# Nanobody mutants against a DUF2849 domain-containing protein

The target is a DUF2849 domain-containing protein from Pseudomonadota.

Target sequence: MAQQNHGPQMLTANRLRDGDVLYRKGSGWVLALAEGDVYADQASADAALAAAQAETVRNEFVAPYLFEVRVANGVITPVKEREIIRAAGPTVRADLGKQAGMVNV

Starting nanobody, numbered sequentially along the chain: QVQLQESGGGLVQAGGSLRLSCAASGSIDIIIVMGWYRQAPGKLRELVAAIAGGGRLYYADSVKGRFTISRDNAKNTVYLQMNSLKAEDTAVYYCNADAFINYRPYDYWGQGTQVTVSS

The two are predicted to dock like this:
Amino acid sequence: MAQQNHGPQMLTANRLRDGDVLYRKGSGWVLALAEGDVYADQASADAALAAAQAETVRNEFVAPYLFEVRVANGVITPVKEREIIRAAGPTVRADLGKQAGMVNV
Amino acid sequence: QVQLQESGGGLVQAGGSLRLSCAASGSIDIIIVMGWYRQAPGKLRELVAAIAGGGRLYYADSVKGRFTISRDNAKNTVYLQMNSLKAEDTAVYYCNADAFINYRPYDYWGQGTQVTVSS
């Protein structure tokens, strides 16, 4: 028995110019988790990862990796807290209190 | 290898303010997420605030409007500005960071800094 199943996965990376979170869609990237491709099996996930890793030589994004999601009723929910945080919008709470506008990312 | 060092905890009266700092050393340029968790005696550890690339922020409902997370990229440091402190904020506060190493993320934790809010 050689096959290992992790459930559905997605592929993420960070955009090089500003560090923003990217999600793989086709041979490109989108900014919203909900628009990204979900790989139902390990072979398709691994192939997408390998392709993205080869593309890092173009210096457009860094740190591609796979992460697990749950898909229920058309809603994609990451399994790990790190990925939930990364999927959040960039301005959530940035303007609260007197410290608003001091965020540098 | 990433190492995290917290500072800025202490004793403060209710309504007061504290600023926590977490200085990261090592391969900081590939930090995926940095943030703060807290754990009070007898309670589960909870995520308080976090910051990711592109200005992506998270705050727990219990701290919204009172706490602000920020990052100084020049110093590889994240801050948690804690205003209008309440007794319920008393806890050990832990810096947490996920760093990309060997094609996958790994998480790192600071040792914790005590915050005590007295009435």
């Amino acid at each position: 028995m050689a096959q290992q199943n992790h459930g559905p996965q997605m592929l993420t990376a960070n955009r090089l110019r500003d560090g923003d979170v990217l999600y793989r869609k086709g041979s490109g990237w989108v900014l919203a988790l909900a628009e990204g491709d979900v790989y139902a099996d390990q072979a398709s996930a691994d192939a997408a990862l390998a392709a993205a890793q080869a593309e890092t030589v173009r210096n457009e994004f860094v740190a591609p990796y796979l992460f697990e999601v749950r898909v229920a009723n058309g809603v994609i929910t990451p399994v790990k807290e790190r990925e939930i945080i990364r999927a959040a919008g960039p301005t959530v709470r940035a303007d609260l209190g007197k410290q608003a506008g001091m965020v540098n990312v | 290898q990433v190492q995290l060092q917290e500072s800025g905890g202490g004793l403060v009266q209710a309504g007061g303010s504290l600023r926590l700092s977490c200085a990261a050393s090592g391969s900081i340029d590939i930090i995926i997420v940095m943030g703060w968790y807290r754990q009070a005696p007898g309670k589960l550890r909870e995520l308080v605030a976090a910051i990711a690339g592109g200005g992506r922020l998270y705050y727990a409902d219990s701290v919204k409007g009172r706490f602000t997370i920020s990052r100084d990229n020049a110093k590889n440091t994240v801050y948690l500005q804690m205003n209008s402190l309440k007794a319920e904020d008393t806890a050990v506060y832990y810096c947490n960071a996920d760093a990309f190493i060997n094609y996958r993320p790994y998480d790192y934790w600071g040792q914790g800094t005590q915050v005590t809010v007295s009435s």

Structures and outcomes on this page were all computed, not measured, so experiments might show something different.

1. The first mutant carried Y58Q in CDR2 and P105V in CDR3. In the starting design, Y58 packed on target I85, while P105 lay against target Y65 and R82. With both mutations in place, the modelled interaction got stronger, and this mutant became the best design so far. Q58 still packed on I85 and V105 still covered Y65 and R82, while the binder's I32 let go of R82. The listed contacts therefore don't explain the gain, nor do they show which mutation brought it.

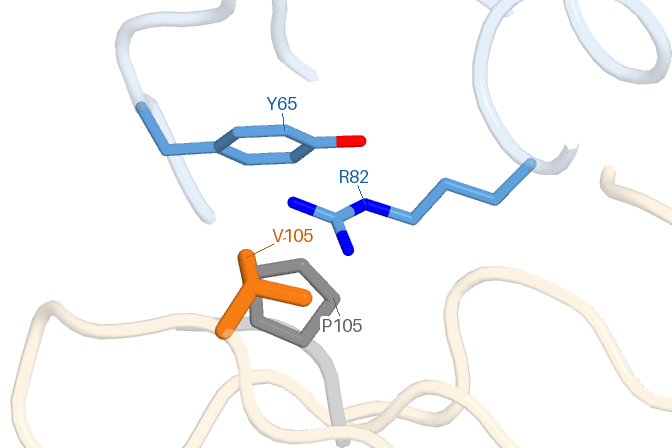
P105V in close-up, with the old side chain in gray, the new one in orange and target residues Y65 and R82 in blue. Here and below, any dashes link polar atoms that lie close in one sampled model; some don't hold up in repeat predictions, and the text doesn't count them.

2. Two CDR2 mutations came next, A52L and L57M. A52 packed on target R86, and L57 made only slight contact with target G89. The modelled interaction got stronger again, so this mutant was carried forward as the best design so far. L52 kept the contact with R86, and M57 had no lasting contact with the target. Elsewhere, the binder's Y103 now packed on target P64, while V33 lost R82 and I85 and Y37 lost its hydrogen bond to E81. Leucine's longer aliphatic side chain may cover more of R86 than alanine could, though the two mutations were not tested apart.

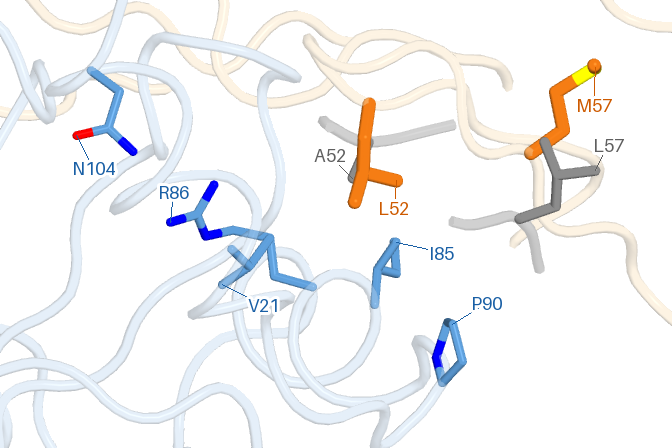
A52L and L57M in close-up, with target residues V21, I85, R86, P90 and N104.

3. This mutant combined V33I in CDR1 with V105G in CDR3. V33 packed on target R86, and V105 on target Y65 and R82. The modelled interaction got much weaker, and the best design so far stayed in place. The model could not settle on a trustworthy position for the mutant, so there were no new contacts to read. Glycine has no side chain to lay against Y65 and R82, which may have contributed; the share due to V33I is unknown.

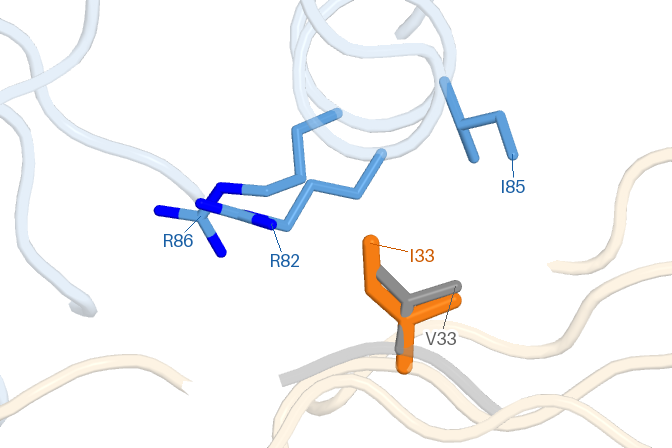
V33I laid onto the earlier design's pose, with target residues R82, I85 and R86.

4. I32Y in CDR1 was paired with A50W in CDR2. I32 had packed on target Y65 and R86, and the small A50 on target I85. Predicted binding was far weaker with this pair, and the mutant was set aside. No dependable placement on the target came out of the model. Tryptophan is much larger than alanine and may not have fitted where A50 sat against I85, but I32Y could equally have been at fault.

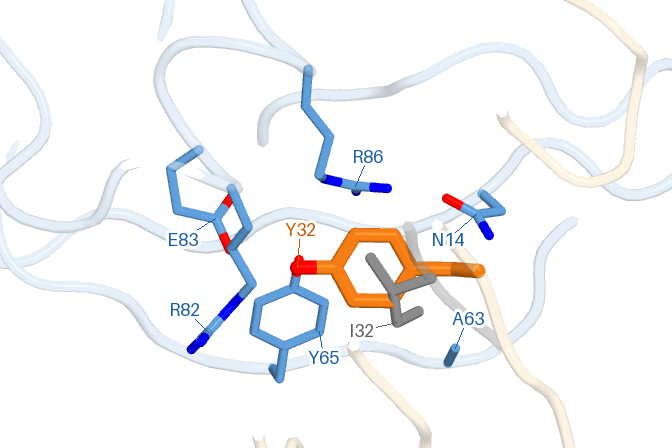
I32Y laid onto the earlier design's pose, with target residues N14, A63, Y65, R82, E83 and R86.

5. L52Y and G54E both fell in CDR2. L52 packed on target R86, while G54 made only light contact with target D18 and G19. Here too the modelled interaction became much weaker, leaving the best design so far unchanged. The mutant's position was too uncertain for its contacts to be described. One likely problem is charge: glutamate at position 54 would bring a negative group close to D18, which is also negative.

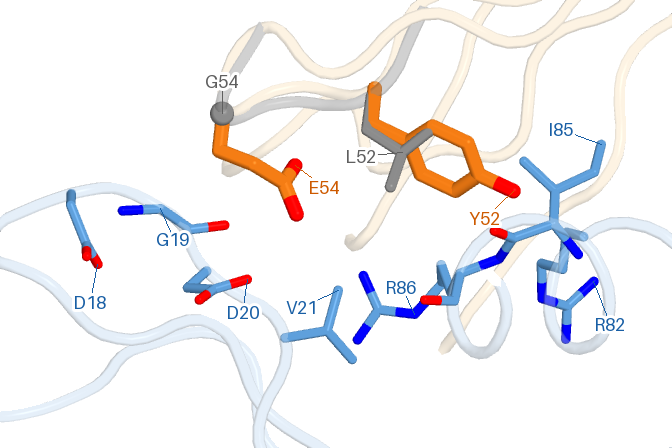
G54E and L52Y laid onto the earlier design's pose, with target residues D18, G19, D20, V21, R82, I85 and R86.

6. The next mutant had V33N in CDR1 and Y103E in CDR3. V33 packed on target R86, and Y103 on target Q53 and P64. The result was a much weaker modelled interaction, and the mutant was not kept. Its binding position could not be predicted with confidence. Exchanging an aromatic ring for a charged, smaller side chain probably gave up packing on P64, although V33N also replaced a hydrophobic residue with a polar one.

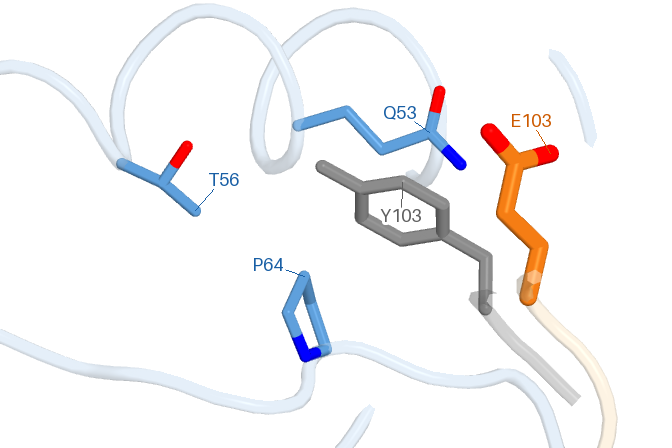
Y103E laid onto the earlier design's pose, with target residues Q53, T56 and P64.

7. Tryptophan was placed at two positions at once, I32W in CDR1 and F100W in CDR3. I32 packed on target Y65 and R86; F100 packed on target A63, P64 and Y65. Compared with the best design so far, the modelled interaction was far weaker, and that design was retained. The model gave no reliable arrangement of the two partners. Both replacements are larger than the residues they displaced, so crowding around Y65 is a possible cause, but the pair cannot be separated.

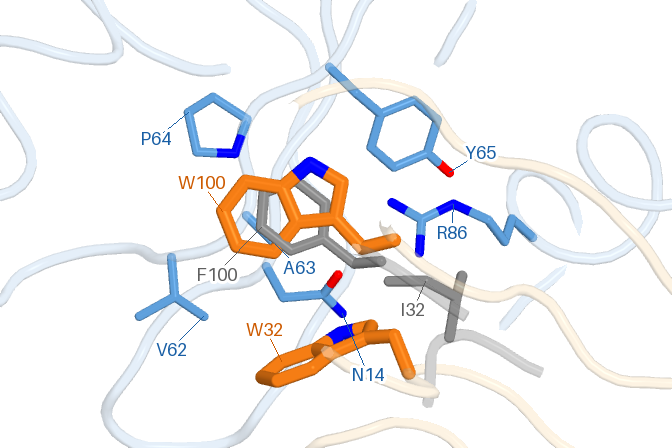
I32W and F100W in close-up, with target residues N14, V62, A63, P64, Y65 and R86.

8. A50S and L52F changed two nearby CDR2 residues. A50 packed on target I85, and L52 on target R86. The modelled interaction got much weaker, so neither mutation was carried forward. The predicted placement was again too doubtful to support a list of contacts. Serine is close to alanine in size but polar, which may suit the hydrophobic I85 less well; L52F may also have done harm.

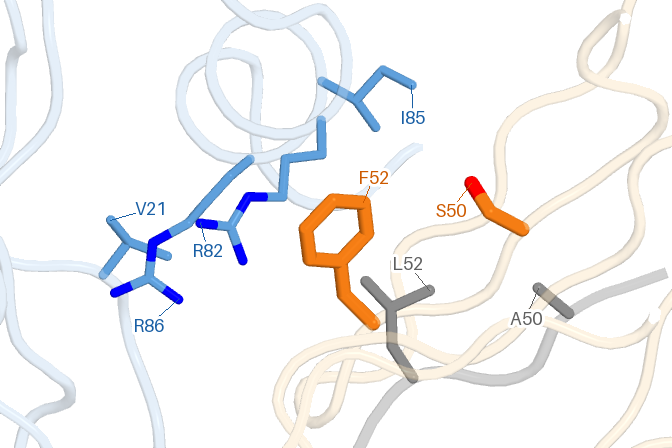
L52F and A50S in close-up, with target residues V21, R82, I85 and R86.

9. This mutant joined R56T in CDR2 to V105D in CDR3. R56 formed a salt bridge with target D20, hydrogen-bonded to the backbone of target R86 and packed on target G89. V105 packed on target Y65 and R82. Predicted binding became far weaker, and the best design so far was kept. No firm pose was found. Threonine is uncharged and cannot replace the salt bridge to D20, a plausible part of the loss, with the effect of V105D unresolved.

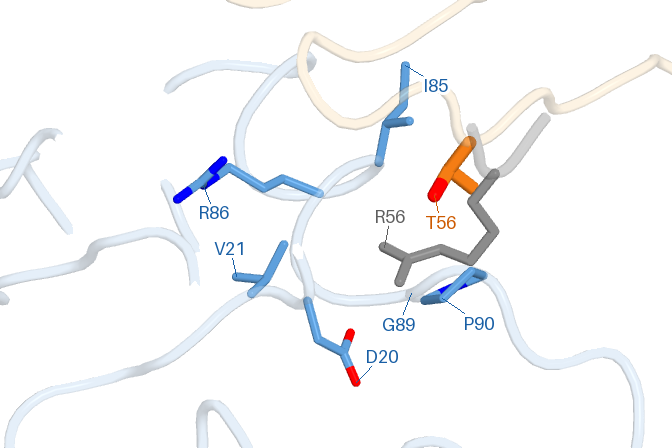
R56T in close-up, with target residues D20, V21, I85, R86, G89 and P90.

10. Two CDR3 mutations were made together, F100P and R104G. F100 packed on target A63, P64 and Y65, whereas R104 had no lasting contact with the target. The modelled interaction was much weaker as a result, and the mutant was dropped. Where it would sit on the target remained unclear. Proline is smaller than phenylalanine and has no aromatic ring, so it probably covered less of the A63, P64 and Y65 surface.

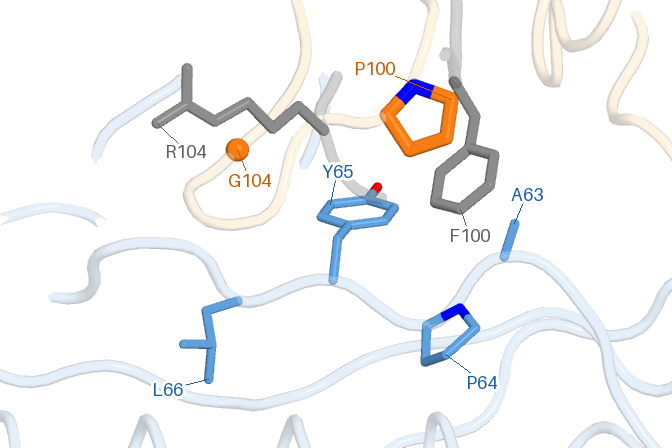
F100P and R104G in close-up, with target residues A63, P64, Y65 and L66.

11. R56L in CDR2 was combined with F100I in CDR3. R56 held target D20 by a salt bridge, hydrogen-bonded to the backbone of R86 and packed on G89; F100 packed on target A63, P64 and Y65. Again the modelled interaction got much weaker, and the best design so far stood. The model did not commit to a binding position. Leucine has neither the charge nor the hydrogen-bonding groups of arginine, which may account for some of the drop, while F100I removed an aromatic ring at the same time.

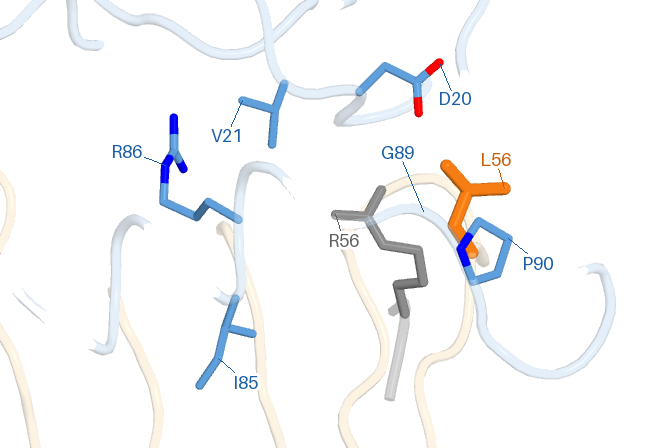
R56L in close-up, with target residues D20, V21, I85, R86, G89 and P90.

12. I32Y returned, this time alongside R56I in CDR2. I32 packed on target Y65 and R86, and R56 made the same salt bridge to D20, hydrogen bond to the backbone of R86 and packing on G89 as before. Far weaker predicted binding followed, and the mutant was not adopted. Its placement could not be trusted. Isoleucine, like leucine, cannot form arginine's polar contacts, a likely contributor, but I32Y may have added to the loss.

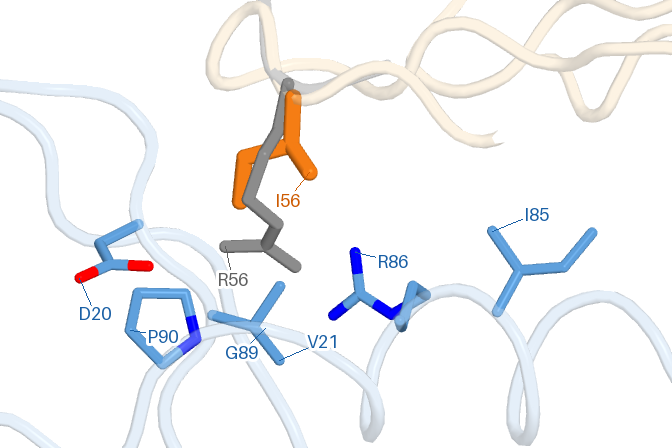
R56I laid onto the earlier design's pose, with target residues D20, V21, I85, R86, G89 and P90.

13. The mutations here were I30V in CDR1 and A50L in CDR2. I30 packed on target V62, and A50 on target I85. The modelled interaction got weaker, a plain loss though not a large one, and the best design so far was unchanged. V30 packed on A63 instead of V62, and L50 only grazed I85. Three other binder residues lost contacts: V33 with R86, Y37 with E81 and L47 with I85. The larger leucine may have disturbed its neighbors, though I30V could also have played a part.

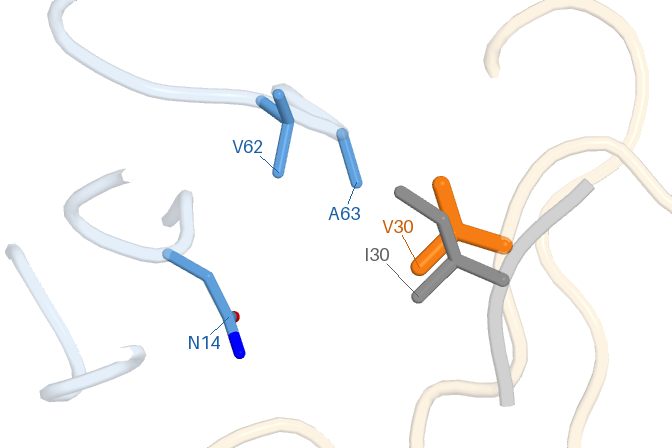
I30V in close-up, with target residues N14, V62 and A63.

14. I32Q in CDR1 was joined by L52D in CDR2. I32 packed on target Y65 and R86, and L52 on target R86. The modelled interaction became much weaker, and the mutant went no further. The model offered no secure pose. Both mutations replaced hydrophobic side chains with polar ones, which probably cost packing; aspartate's negative charge might have been expected to suit R86, but it did not rescue the pair.

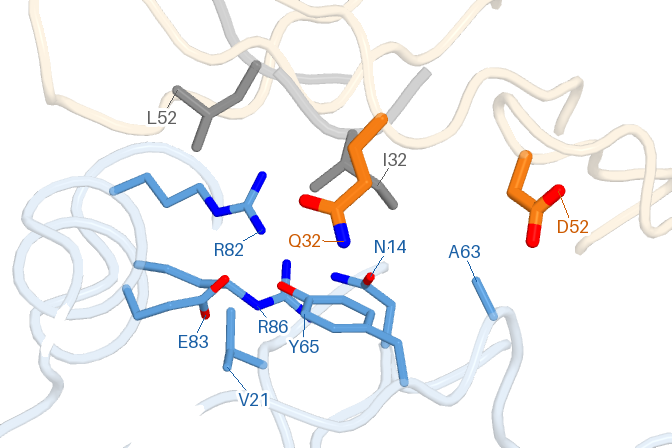
I32Q and L52D in close-up, with target residues N14, V21, A63, Y65, R82, E83 and R86.

15. G53L and M57L were both in CDR2, the second restoring the leucine of the starting design. Neither G53 nor M57 had a lasting contact with the target. The modelled interaction got stronger, and this mutant became the best design so far. L53 now packed on target N14, L57 still had no steady contact, and A50 lost its packing on I85. The new side chain at position 53 probably helped by adding contact where glycine had none to offer, though M57L was not tested separately.

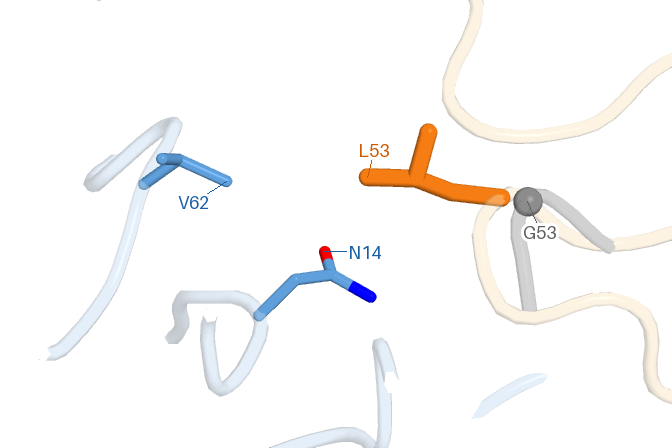
G53L in close-up, with target residues N14 and V62.

16. R56G in CDR2 was tried with Y103D in CDR3. In the new best design so far, R56 hydrogen-bonded to the backbone of target I85, R86 and A88 and packed on G89 and P90, while Y103 packed on target Q53 and P64. The modelled interaction got much weaker, so the mutant was rejected. G56 merely brushed P90, and D103 formed a hydrogen bond to Q53 but no longer packed on P64. A backbone-to-backbone hydrogen bond between the binder's L57 and target T91 was gained. Glycine has no side chain with which to make arginine's hydrogen bonds, a likely reason for part of the loss.

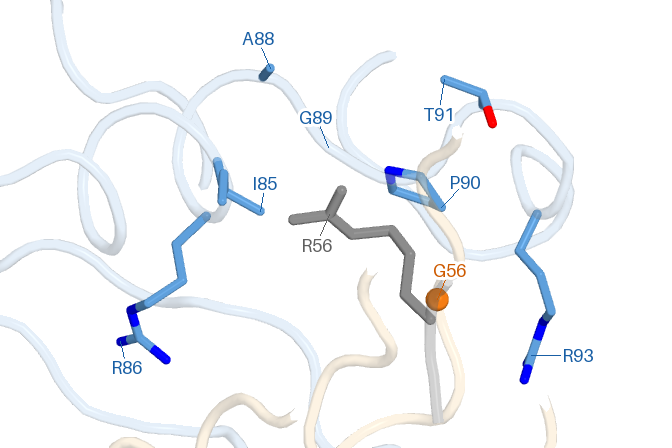
R56G in close-up, with target residues I85, R86, A88, G89, P90, T91 and R93.

17. D98E and F100W both altered CDR3. D98 packed on target R82 and formed a salt bridge with it; F100 packed on target A63, P64 and Y65. Despite the related chemistry of the replacements, the modelled interaction got much weaker, and the best design so far remained. E98 kept both contacts with R82, and W100 kept its packing and added a hydrogen bond to the backbone of P64. Elsewhere, V33 exchanged R86 for R82, L53 gained a backbone hydrogen bond to N14, Y37 lost E81 and R56 lost its hydrogen bond to the backbone of I85. These mixed changes don't account for so large a drop.

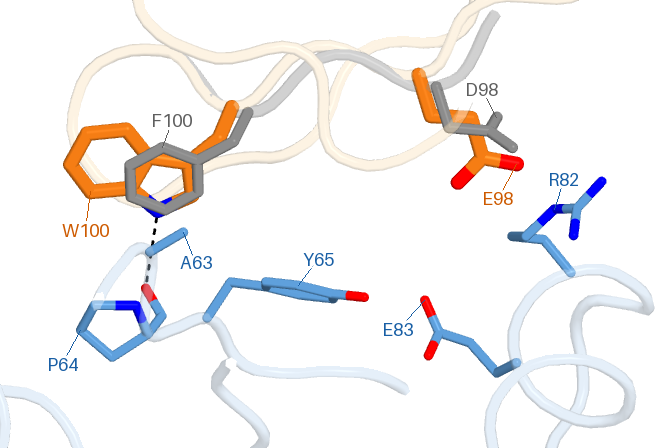
F100W and D98E in close-up, with target residues A63, P64, Y65, R82 and E83.

18. The last mutant had Q58F in CDR2 and D107E in CDR3. Q58 packed on target I85, and D107 formed salt bridges with target K80 and R82. The modelled interaction stayed about the same, so the best design so far was not replaced. F58 still packed on I85, but E107 had no lasting contact with the target. L47 gained packing on E81 as Y37 lost it, and L53 gained a backbone hydrogen bond to N14. The lost salt bridges may have mattered little, or something else may have offset them.

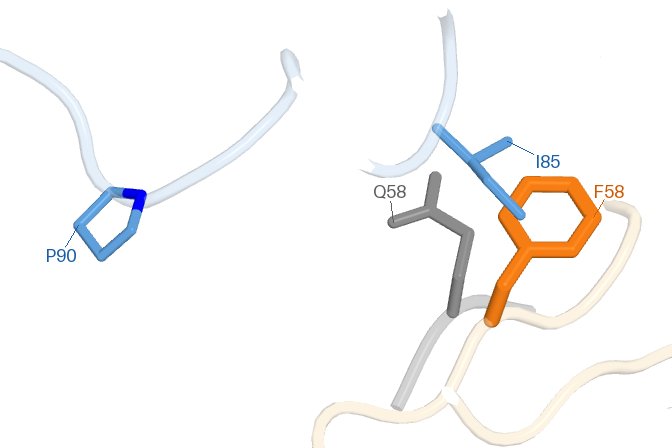
Q58F in close-up, with target residues I85 and P90.

The overall best was the mutant from trial 15. It differs from the starting nanobody by A52L, G53L, Y58Q and P105V, and its modelled interaction is far stronger than that of the start, with a confidently predicted pose.

Final sequence: QVQLQESGGGLVQAGGSLRLSCAASGSIDIIIVMGWYRQAPGKLRELVAAILLGGRLQYADSVKGRFTISRDNAKNTVYLQMNSLKAEDTAVYYCNADAFINYRVYDYWGQGTQVTVSS

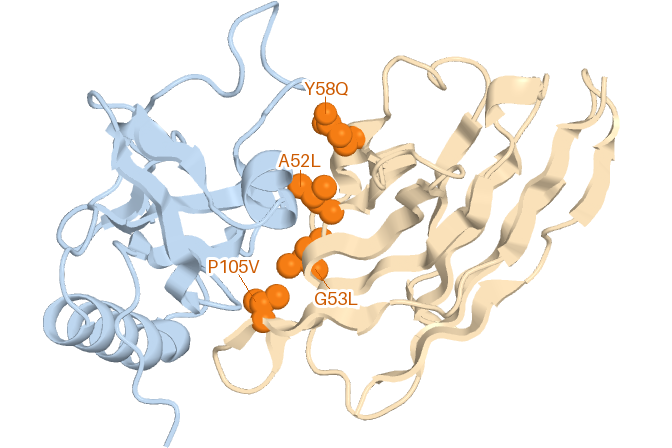
The whole final complex, with the target in pale blue, the binder in pale orange and the side chains that differ from the start as orange spheres.

What this target wants from a binder, as far as the predictions go, is a mostly hydrophobic surface with a few well-placed polar contacts. All the mutations were tested in pairs, so the lessons for single positions are tentative.

The predictions favor arginine at position 56, where it reaches the backbone of target I85, R86 and A88. Threonine, leucine, isoleucine and glycine each appeared in a much weaker mutant. Phenylalanine is favored at position 100, against target A63, P64 and Y65: proline, isoleucine and tryptophan all came with large losses, even when tryptophan kept the packing. Tyrosine at 103 suits target Q53 and P64 better than an acidic residue appears to.

In CDR1, the evidence favors keeping I32 and V33, which pack around target Y65 and R86; every mutant that changed either was much weaker. In CDR2, a small alanine at position 50 looks safest, and leucine at 52 and 53 appeared in the improved designs, facing target R86 and N14. Tyrosine, phenylalanine and aspartate at 52 all accompanied large losses. Valine at 105 is favored over glycine or aspartate beside target Y65 and R82.

D98 is worth keeping for its salt bridge with target R82, although glutamate kept that bridge in a mutant that was still much weaker. Positions 57 and 58 seem more tolerant, and the salt bridges of D107 may be dispensable. The things to avoid are removing R56, placing negative charge near target D18, enlarging position 50, and trading the hydrophobic side chains around target Y65 for polar ones.